Designing a minibinder against FlgN, one trial at a time

The most distinctive residue of this site is a tyrosine on a helix near the target's C-terminal end, whose ring and hydroxyl offer both a nonpolar surface and a hydrogen-bonding partner. The target is the flagellar protein FlgN from Zetaproteobacteria, and the binder is a helical design of 65 residues. Both the structures and the binding outcomes here come from modelling the two proteins together, so they are predictions rather than measurements.

Target sequence: MSELHALLTRMDACARELESVANAEYEAIRILDGDQIMALTDRRIIIHQCLAKLEEDGRALRTRARIPEEMTMEVLIDLFAGNQASEFQALRRNLYERMIYIDRQSQENSLRLRAAYNVSSTILQHLGLVQKEQPYGRTAVR

Starting binder: TLIGKLLKFVALYELLDKAEKEVEKISDEEVEEEEEEADEDDEIDKRAKKYVLLQRKTNRIISRL

Predicted structure:
């Protein structure tokens, strides 16, 4: 159980960093700061690598304990944590809610990014710097 | 300049959008194989594909919590 506590705590630390990145992405999109978006993407990659390694550690822990791969953490805690179940469920729930928030914020940022792209692309098209999206066999002029 | 800022931003979005669409078409194992093959010439394109792949693994974590 101490390995599980450390795992959940480390995953939440990575998730807190990822939440910070998602919030910074919102600001970078708002001002069309492409350099900052690229820097934040690099940061996301590092954080996602950390989470992927921790997920791998969790799978190894389950394999050593002979726990079925398909068992959720929620079920595992209820079955095996005994007196500590309430504490571990609080850790799990906190991590779960943070990850859900990050997923929602990332989806919203994706929509914001697309909207910013549409506006930017339209401006460039009106300036004659980007080709219009017209595949019907005639080239639009003007 | 403002024009340069817009051009850079548009180019970035198109790379991210392309990577996302390519990853959507294939399985997690196939995505990892395709990413390795696709990483030959463009560091930004490599990053975008790696980002999408790692984001899929994150979603898997959520489903197991």

That tyrosine is the target's Y117. In the starting model, the binder's first helix surrounds it with F9, V10, Y13 and E14, and also covers the target's L32, I37, L113 and L124. The binder's third helix runs past the target's D42, I45 and H48, ending with I61, I62 and L65 in a hydrophobic patch around the target's L95, Y96 and M99. Every mutation is in the binder, and each trial is compared with the baseline, meaning the best design so far.

Trial 1 makes I44Y and N59T, and comes out level with the baseline in the prediction. The binder's I44 rests against the target's M38, which the tyrosine only grazes. The binder's N59 just brushes the target's D103, and threonine makes no lasting contact. Neither original side chain looks essential, and the baseline stays.

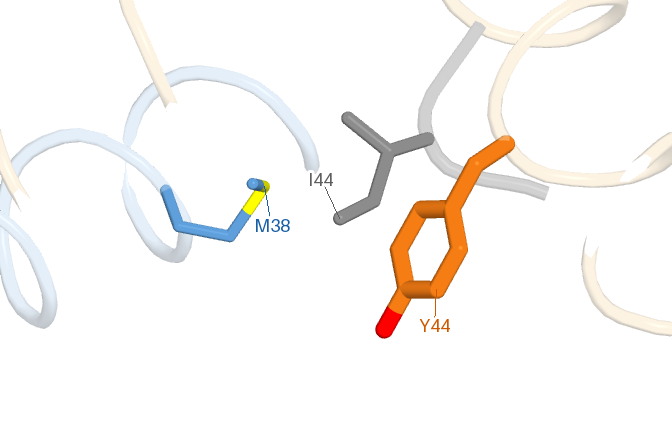
I44Y beside the target's M38, with the old side chain gray, the new one orange and target residues blue. These views use one predicted model apiece and draw its polar contacts as dashes; the description keeps to bonds found in a majority of the models.

Trial 2, with N59Q and L65K, comes out behind in the prediction. The model cannot place this binder reliably, so there are no new contacts to read. The original L65 lies against the target's L95 and Y96 and makes a backbone hydrogen bond with its E74. A charge in that nonpolar spot is a likelier problem than the mild change at peripheral position 59.

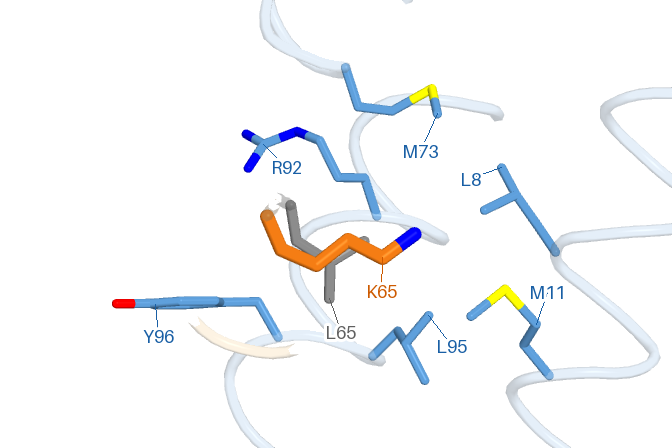
L65K with the target's M73, R92, L95 and Y96.

Trial 3 pairs K50T with L65E and also falls behind in the prediction, again without a dependable binding geometry. The binder's K50 had been touching the target's I45 and Q49, so its replacement may contribute. Still, designs with either charge at position 65 now fare poorly, suggesting that this spot prefers a hydrophobic side chain.

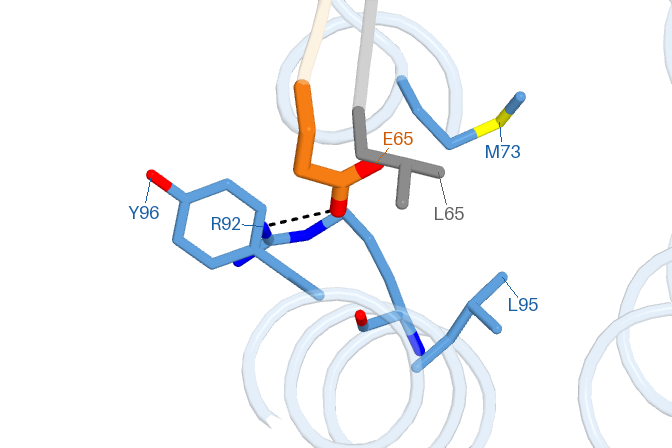
L65E among the target's M73, R92, L95 and Y96.

In trial 4, F9L and D17K come out far ahead in the prediction. Leucine keeps the phenylalanine's partners, the target's L32, I37, L113, A116 and Y117, while position 17 stays off the interface. Nearby, the binder's K5 gains a salt bridge to the target's D33 and a backbone hydrogen bond to its G34, though the binder's V10 loses the target's L124. The smaller leucine may let the helix seat better, but the charge reversal could matter too. Both mutations enter the baseline.

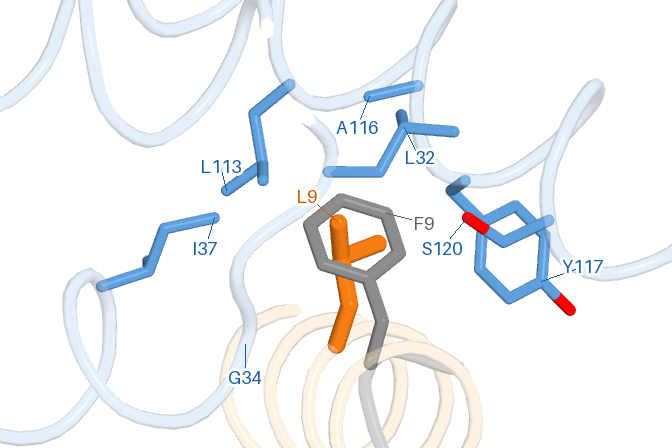
F9L surrounded by the target's L32, I37, L113, A116 and Y117.

Trial 5 tries R47F and I62M, and the prediction puts it far behind, with no trustworthy placement on the target. Phenylalanine cannot replace the salt bridge from the binder's R47 to the target's D42. Methionine, meanwhile, puts a flexible chain where branched I62 fitted against the target's Y96, M99 and I100. Either could explain the drop.

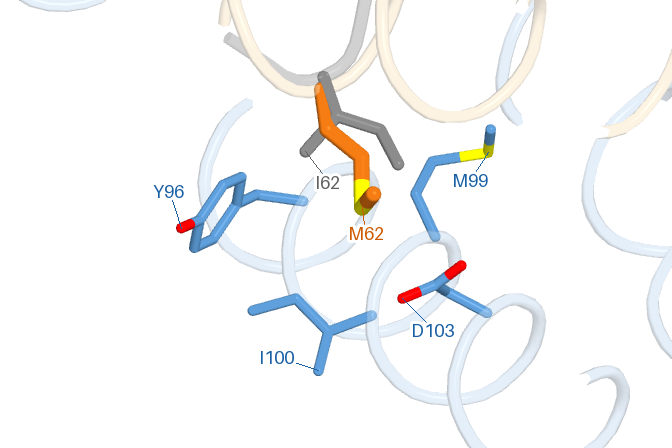
I62M near the target's Y96, M99, I100 and D103.

Y13K and K50R, in trial 6, land far behind in the prediction. The modelled complex is too uncertain to interpret, but the old contacts offer a clue. The binder's Y13 covers the target's L113, R114 and Y117, and lysine would remove that ring while bringing positive charge near the arginine. That seems more disruptive than exchanging basic residues at position 50.

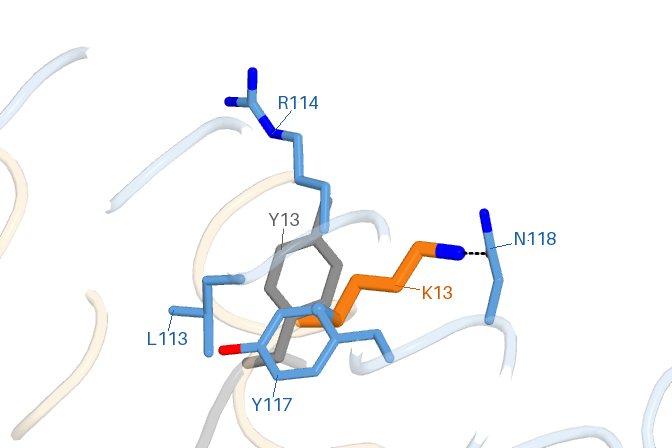
Y13K facing the target's L113, R114 and Y117.

Trial 7 combines L7M and K50E, and comes out ahead in the prediction. Methionine touches the target's L124 as leucine did, and glutamate keeps the target's I45 but lets go of its Q49. Along the third helix, the binder's L54 reaches the target's R44, R60 forms a salt bridge with the target's E55, and I61 meets the target's M99, while T58 leaves the target's H48. That adjustment may be the benefit, though neither mutation can claim it alone. Both are carried forward.

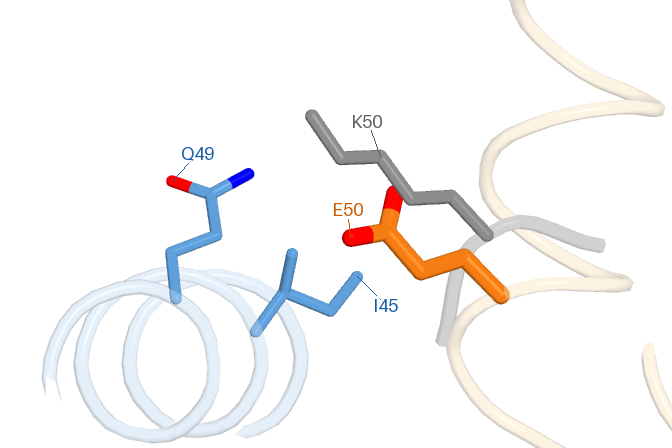
K50E alongside the target's I45 and Q49.

With I44V and Y51F, trial 8 draws even with the baseline in the prediction. Position 44 has no consistent contact before or after. Phenylalanine keeps the tyrosine's contacts with the target's T41 and R44, though not its I45, so the hydroxyl appears dispensable. Neither mutation is adopted here.

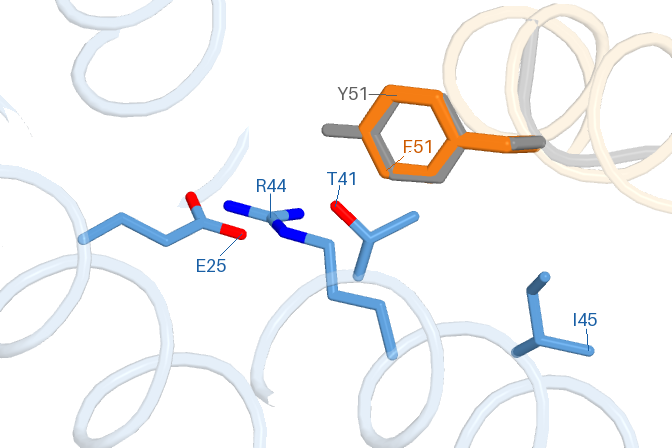
Y51F with the target's T41, R44 and I45.

Trial 9 brings in E14Q, Q55V and K57Y, and comes out far behind in the prediction. Glutamine still touches the target's Y117 but loses the hydrogen bond made by the binder's E14, whose charged carboxylate is the better acceptor. Valine gives up faint contacts with the target's D103 and Q107. The new tyrosine spreads over the target's H48, L51, A52 and E55, much more than lysine did, yet this does not rescue the design. The lost hydrogen bond is a plausible cause, though it is not tested alone.

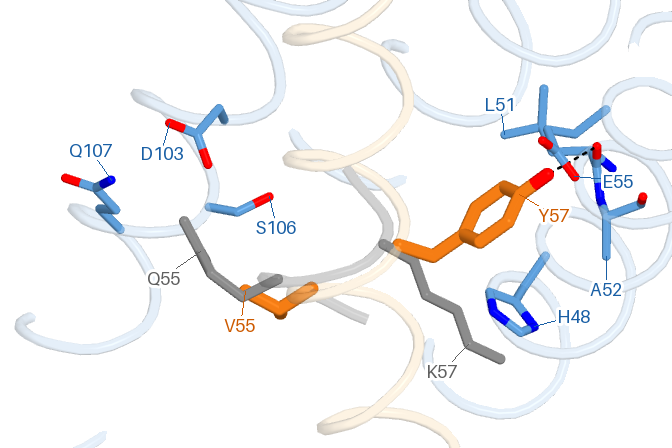
K57Y and Q55V, with the target's H48, L51, A52, E55, D103 and Q107.

For trial 10 the mutations are V10K, Y13A and Y51F, and the design trails far behind in the prediction. Lysine keeps the target's Y117 but trades its S120 for S121, and alanine no longer reaches the target's R114. Phenylalanine now only skims its surroundings. The binder's L9 also loses the target's I37 and Y117, which suggests a loosened first helix despite a new salt bridge from the binder's E20 to the target's R114.

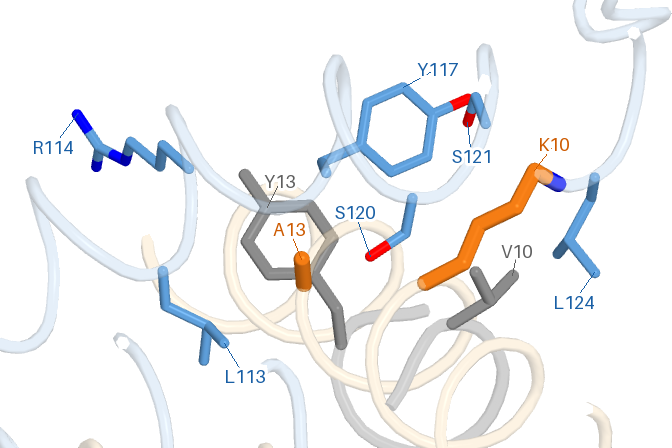
V10K and Y13A near the target's L113, R114, Y117, S120 and S121.

Trial 11 makes only Y13A and Y51F, and it too comes out far behind in the prediction, so V10K is not needed for such a drop. Phenylalanine retains the target's T41, R44 and I45, while alanine again loses the target's R114. Since Y51F was tolerated in trial 8, the evidence points to Y13A. A methyl group presumably cannot cover the surface that the ring did.

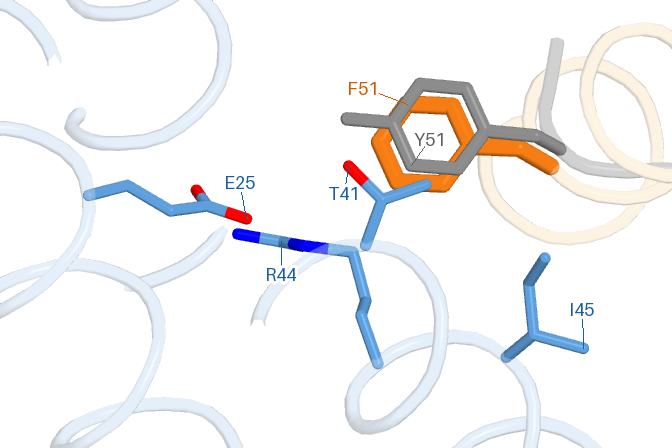
Y51F next to the target's E25, T41, R44 and I45.

The prediction places trial 12, K57H with L65M, behind the baseline. Histidine exchanges lysine's faint touch on the target's H48 for contact with its L51 and A52. Methionine preserves the backbone hydrogen bond and the contacts with the target's L95 and Y96, but misses its R92, and the binder's I61 loses the target's E55. Leucine's shape may matter as well as its hydrophobicity, although the histidine could be responsible.

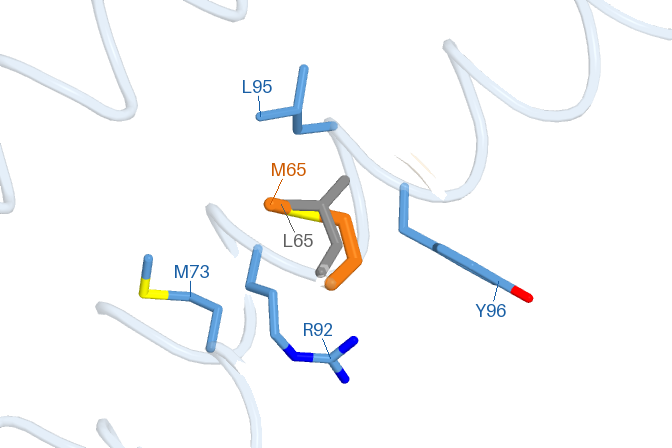
L65M amid the target's M73, R92, L95 and Y96.

Trial 13 introduces L6W, K8Y and I62Y, and ends up far behind in the prediction. No convincing complex emerges. The binder's L6 had nestled among the target's L32, S120, I123 and L124, and I62 against the target's Y96, M99 and I100, so large rings may crowd both sites. K8Y also removes a salt bridge to the target's D35.

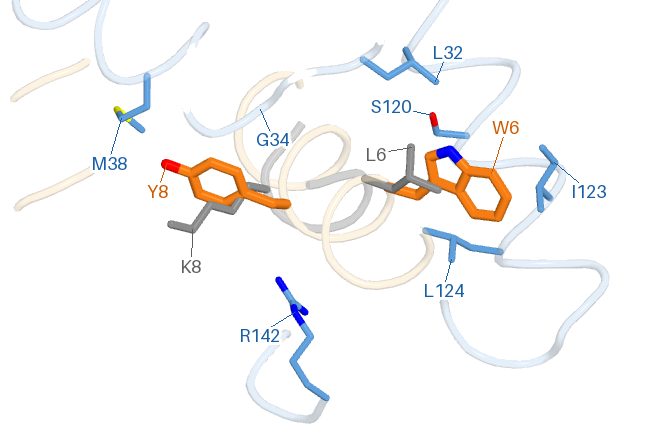
L6W and K8Y with the target's L32, G34, M38, S120, I123 and L124.

R60E and I62V make up trial 14, which comes out far behind in the prediction. Glutamate loses the arginine's salt bridge to the target's E55 and may be repelled by it. Valine, a carbon shorter than isoleucine, holds the target's Y96 and M99 but not its I100. The binder's I61 also slips off the target's L51 and M99, so this end of the helix seems less well seated.

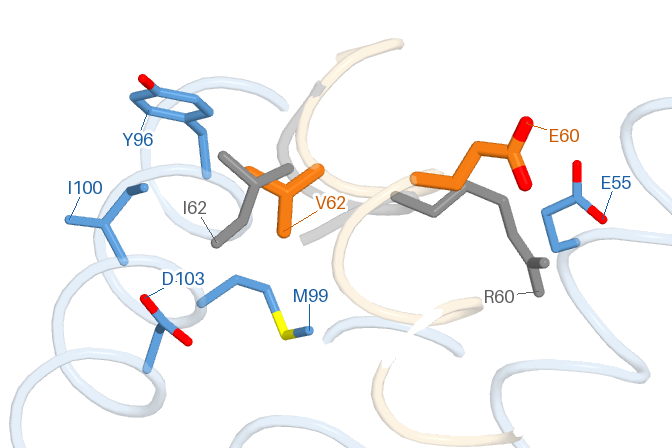
I62V and R60E with the target's E55, Y96, M99 and I100.

Trial 15 applies T1S, Y51F and I61F, and moves ahead in the prediction. Position 1 stays clear of the target, and F51 keeps the tyrosine's partners. F61 retains the target's L51, E55 and M99 and also reaches its M11 and L95. Fuller occupation of this mostly hydrophobic pocket is the likeliest explanation, although I61F is not isolated. The salt bridge from the binder's R60 disappears, so it is evidently not required. All three mutations join the baseline.

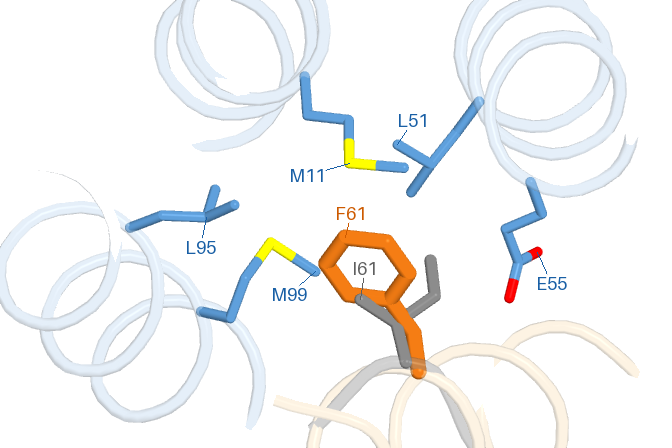
I61F among the target's M11, L51, E55, L95 and M99.

In trial 16, L15Y and E20A fall far behind in the prediction. Neither original residue has a stable contact, and alanine adds none. The tyrosine reaches the target's M38 and hydrogen bonds to its T41, but the binder's K5 loses its salt bridge to the target's D33 and its backbone bond to the target's G34. The ring may nudge the first helix out of place, or losing the glutamate may matter in a way the contacts do not show.

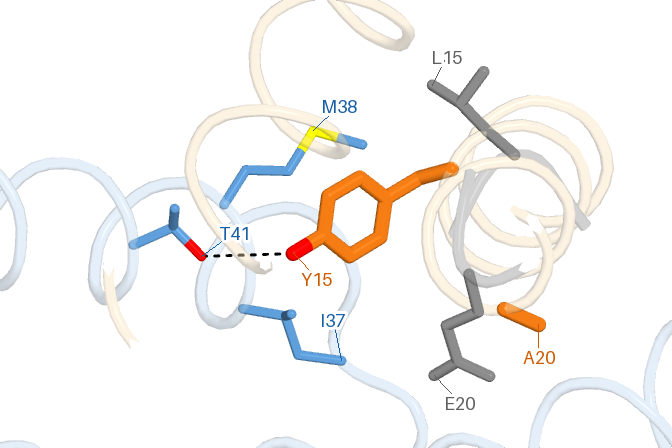
L15Y and E20A with the target's I37, M38 and T41, the old binder overlaid on the new pose.

Trial 17 takes E20A with Q55N and N59R, and comes out far behind in the prediction. Asparagine hydrogen bonds to the target's R44 and arginine forms a salt bridge with its D103, where both positions had only glancing contacts. However, the binder shifts, with its I3 leaving the target's L129 and its K5 leaving the target's D33. This trial shares E20A and the lost K5 bridge with the previous one, so the alanine is suspect despite making no contact.

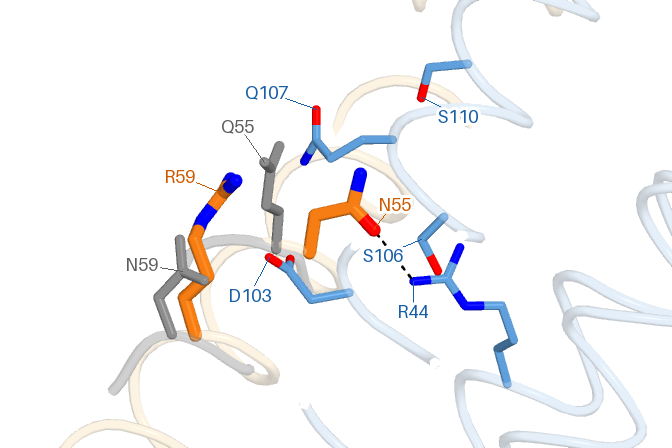
Q55N and N59R near the target's R44, D103 and Q107.

Trial 18, L12F plus I44V, is roughly tied with the baseline in the prediction. Phenylalanine keeps leucine's contacts with the target's I37 and M38 and adds its T41, while position 44 remains out of contact. The binder's E50 loses a hydrogen bond to the target's Q49, and its F51 loses the target's I45, which may offset any gain. The baseline is unchanged.

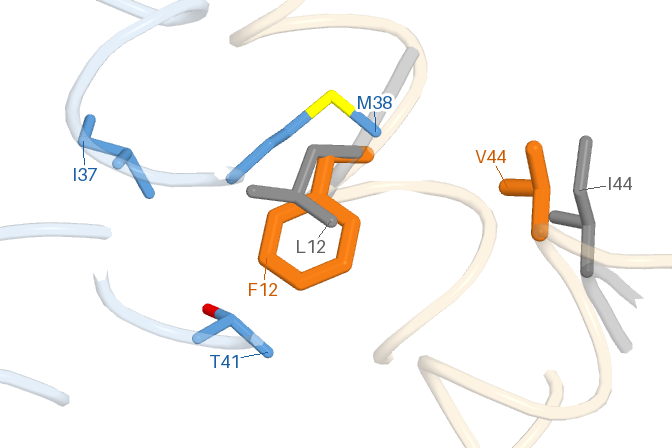
L12F and I44V beside the target's I37, M38 and T41.

Trial 19 couples L12F with R47K and comes out neither ahead nor behind in the prediction. The ring again covers the target's I37 and M38, this time adding its L113, and the binder's E50 and F51 lose the same contacts as before. Lysine maintains the salt bridge to the target's D42, suggesting that either basic residue serves. Neither mutation is kept.

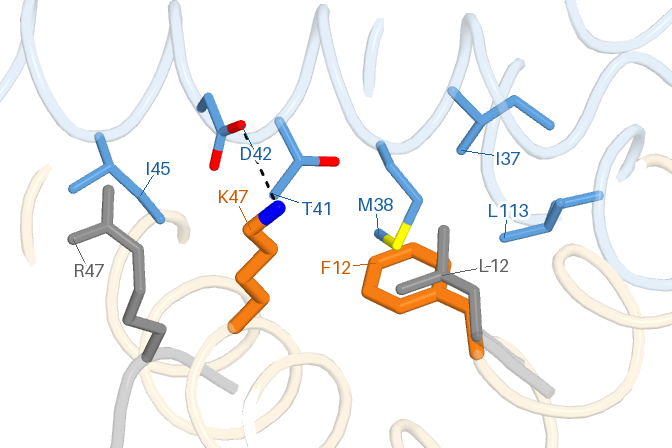
L12F and R47K with the target's I37, M38, D42 and L113.

The best design overall is the one from trial 15, carrying T1S, L7M, F9L, D17K, K50E, Y51F and I61F. It comes out far ahead of the start in the prediction, with a confidently modelled interface.

Final binder: SLIGKLMKLVALYELLKKAEKEVEKISDEEVEEEEEEADEDDEIDKRAKEFVLLQRKTNRFISRL

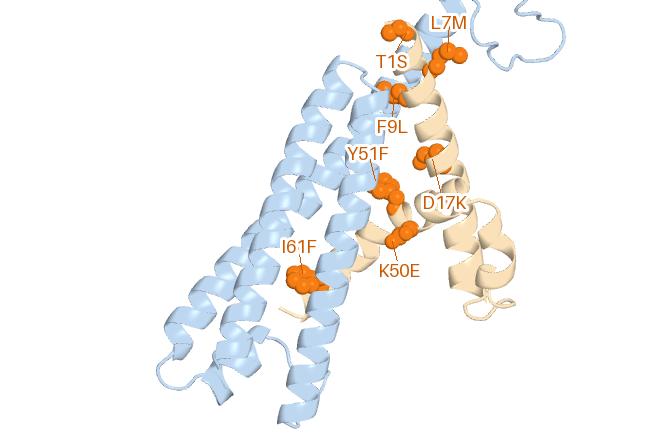
The whole final complex, with the target pale blue, the binder pale orange and side chains that differ from the start as orange spheres.

So what does FlgN want? On the binder's first helix, the predictions favor aliphatic side chains at positions 6, 9 and 10, tyrosine at 13 across the target's L113, R114 and Y117, and glutamate at 14 to hydrogen bond with that Y117. Lysines at binder positions 5 and 8 complement the target's D33 and D35, while position 12 accepts leucine or phenylalanine.

On the third helix, they favor a basic residue at 47 for the target's D42, an aromatic ring at 51, and F61, I62 and L65 filling the hydrophobic patch around the target's L95, Y96 and M99. Glutamate at binder position 50 is compatible, and position 44 is permissive.

The predictions argue against losing the ring at binder position 13, putting a charge at 65, replacing the isoleucine at 62 or removing the glutamate at 20, although each was tested only alongside other mutations. They also give little reason to chase new contacts at the edges, since designs that gain them at 15, 55, 57 or 59 all come out behind.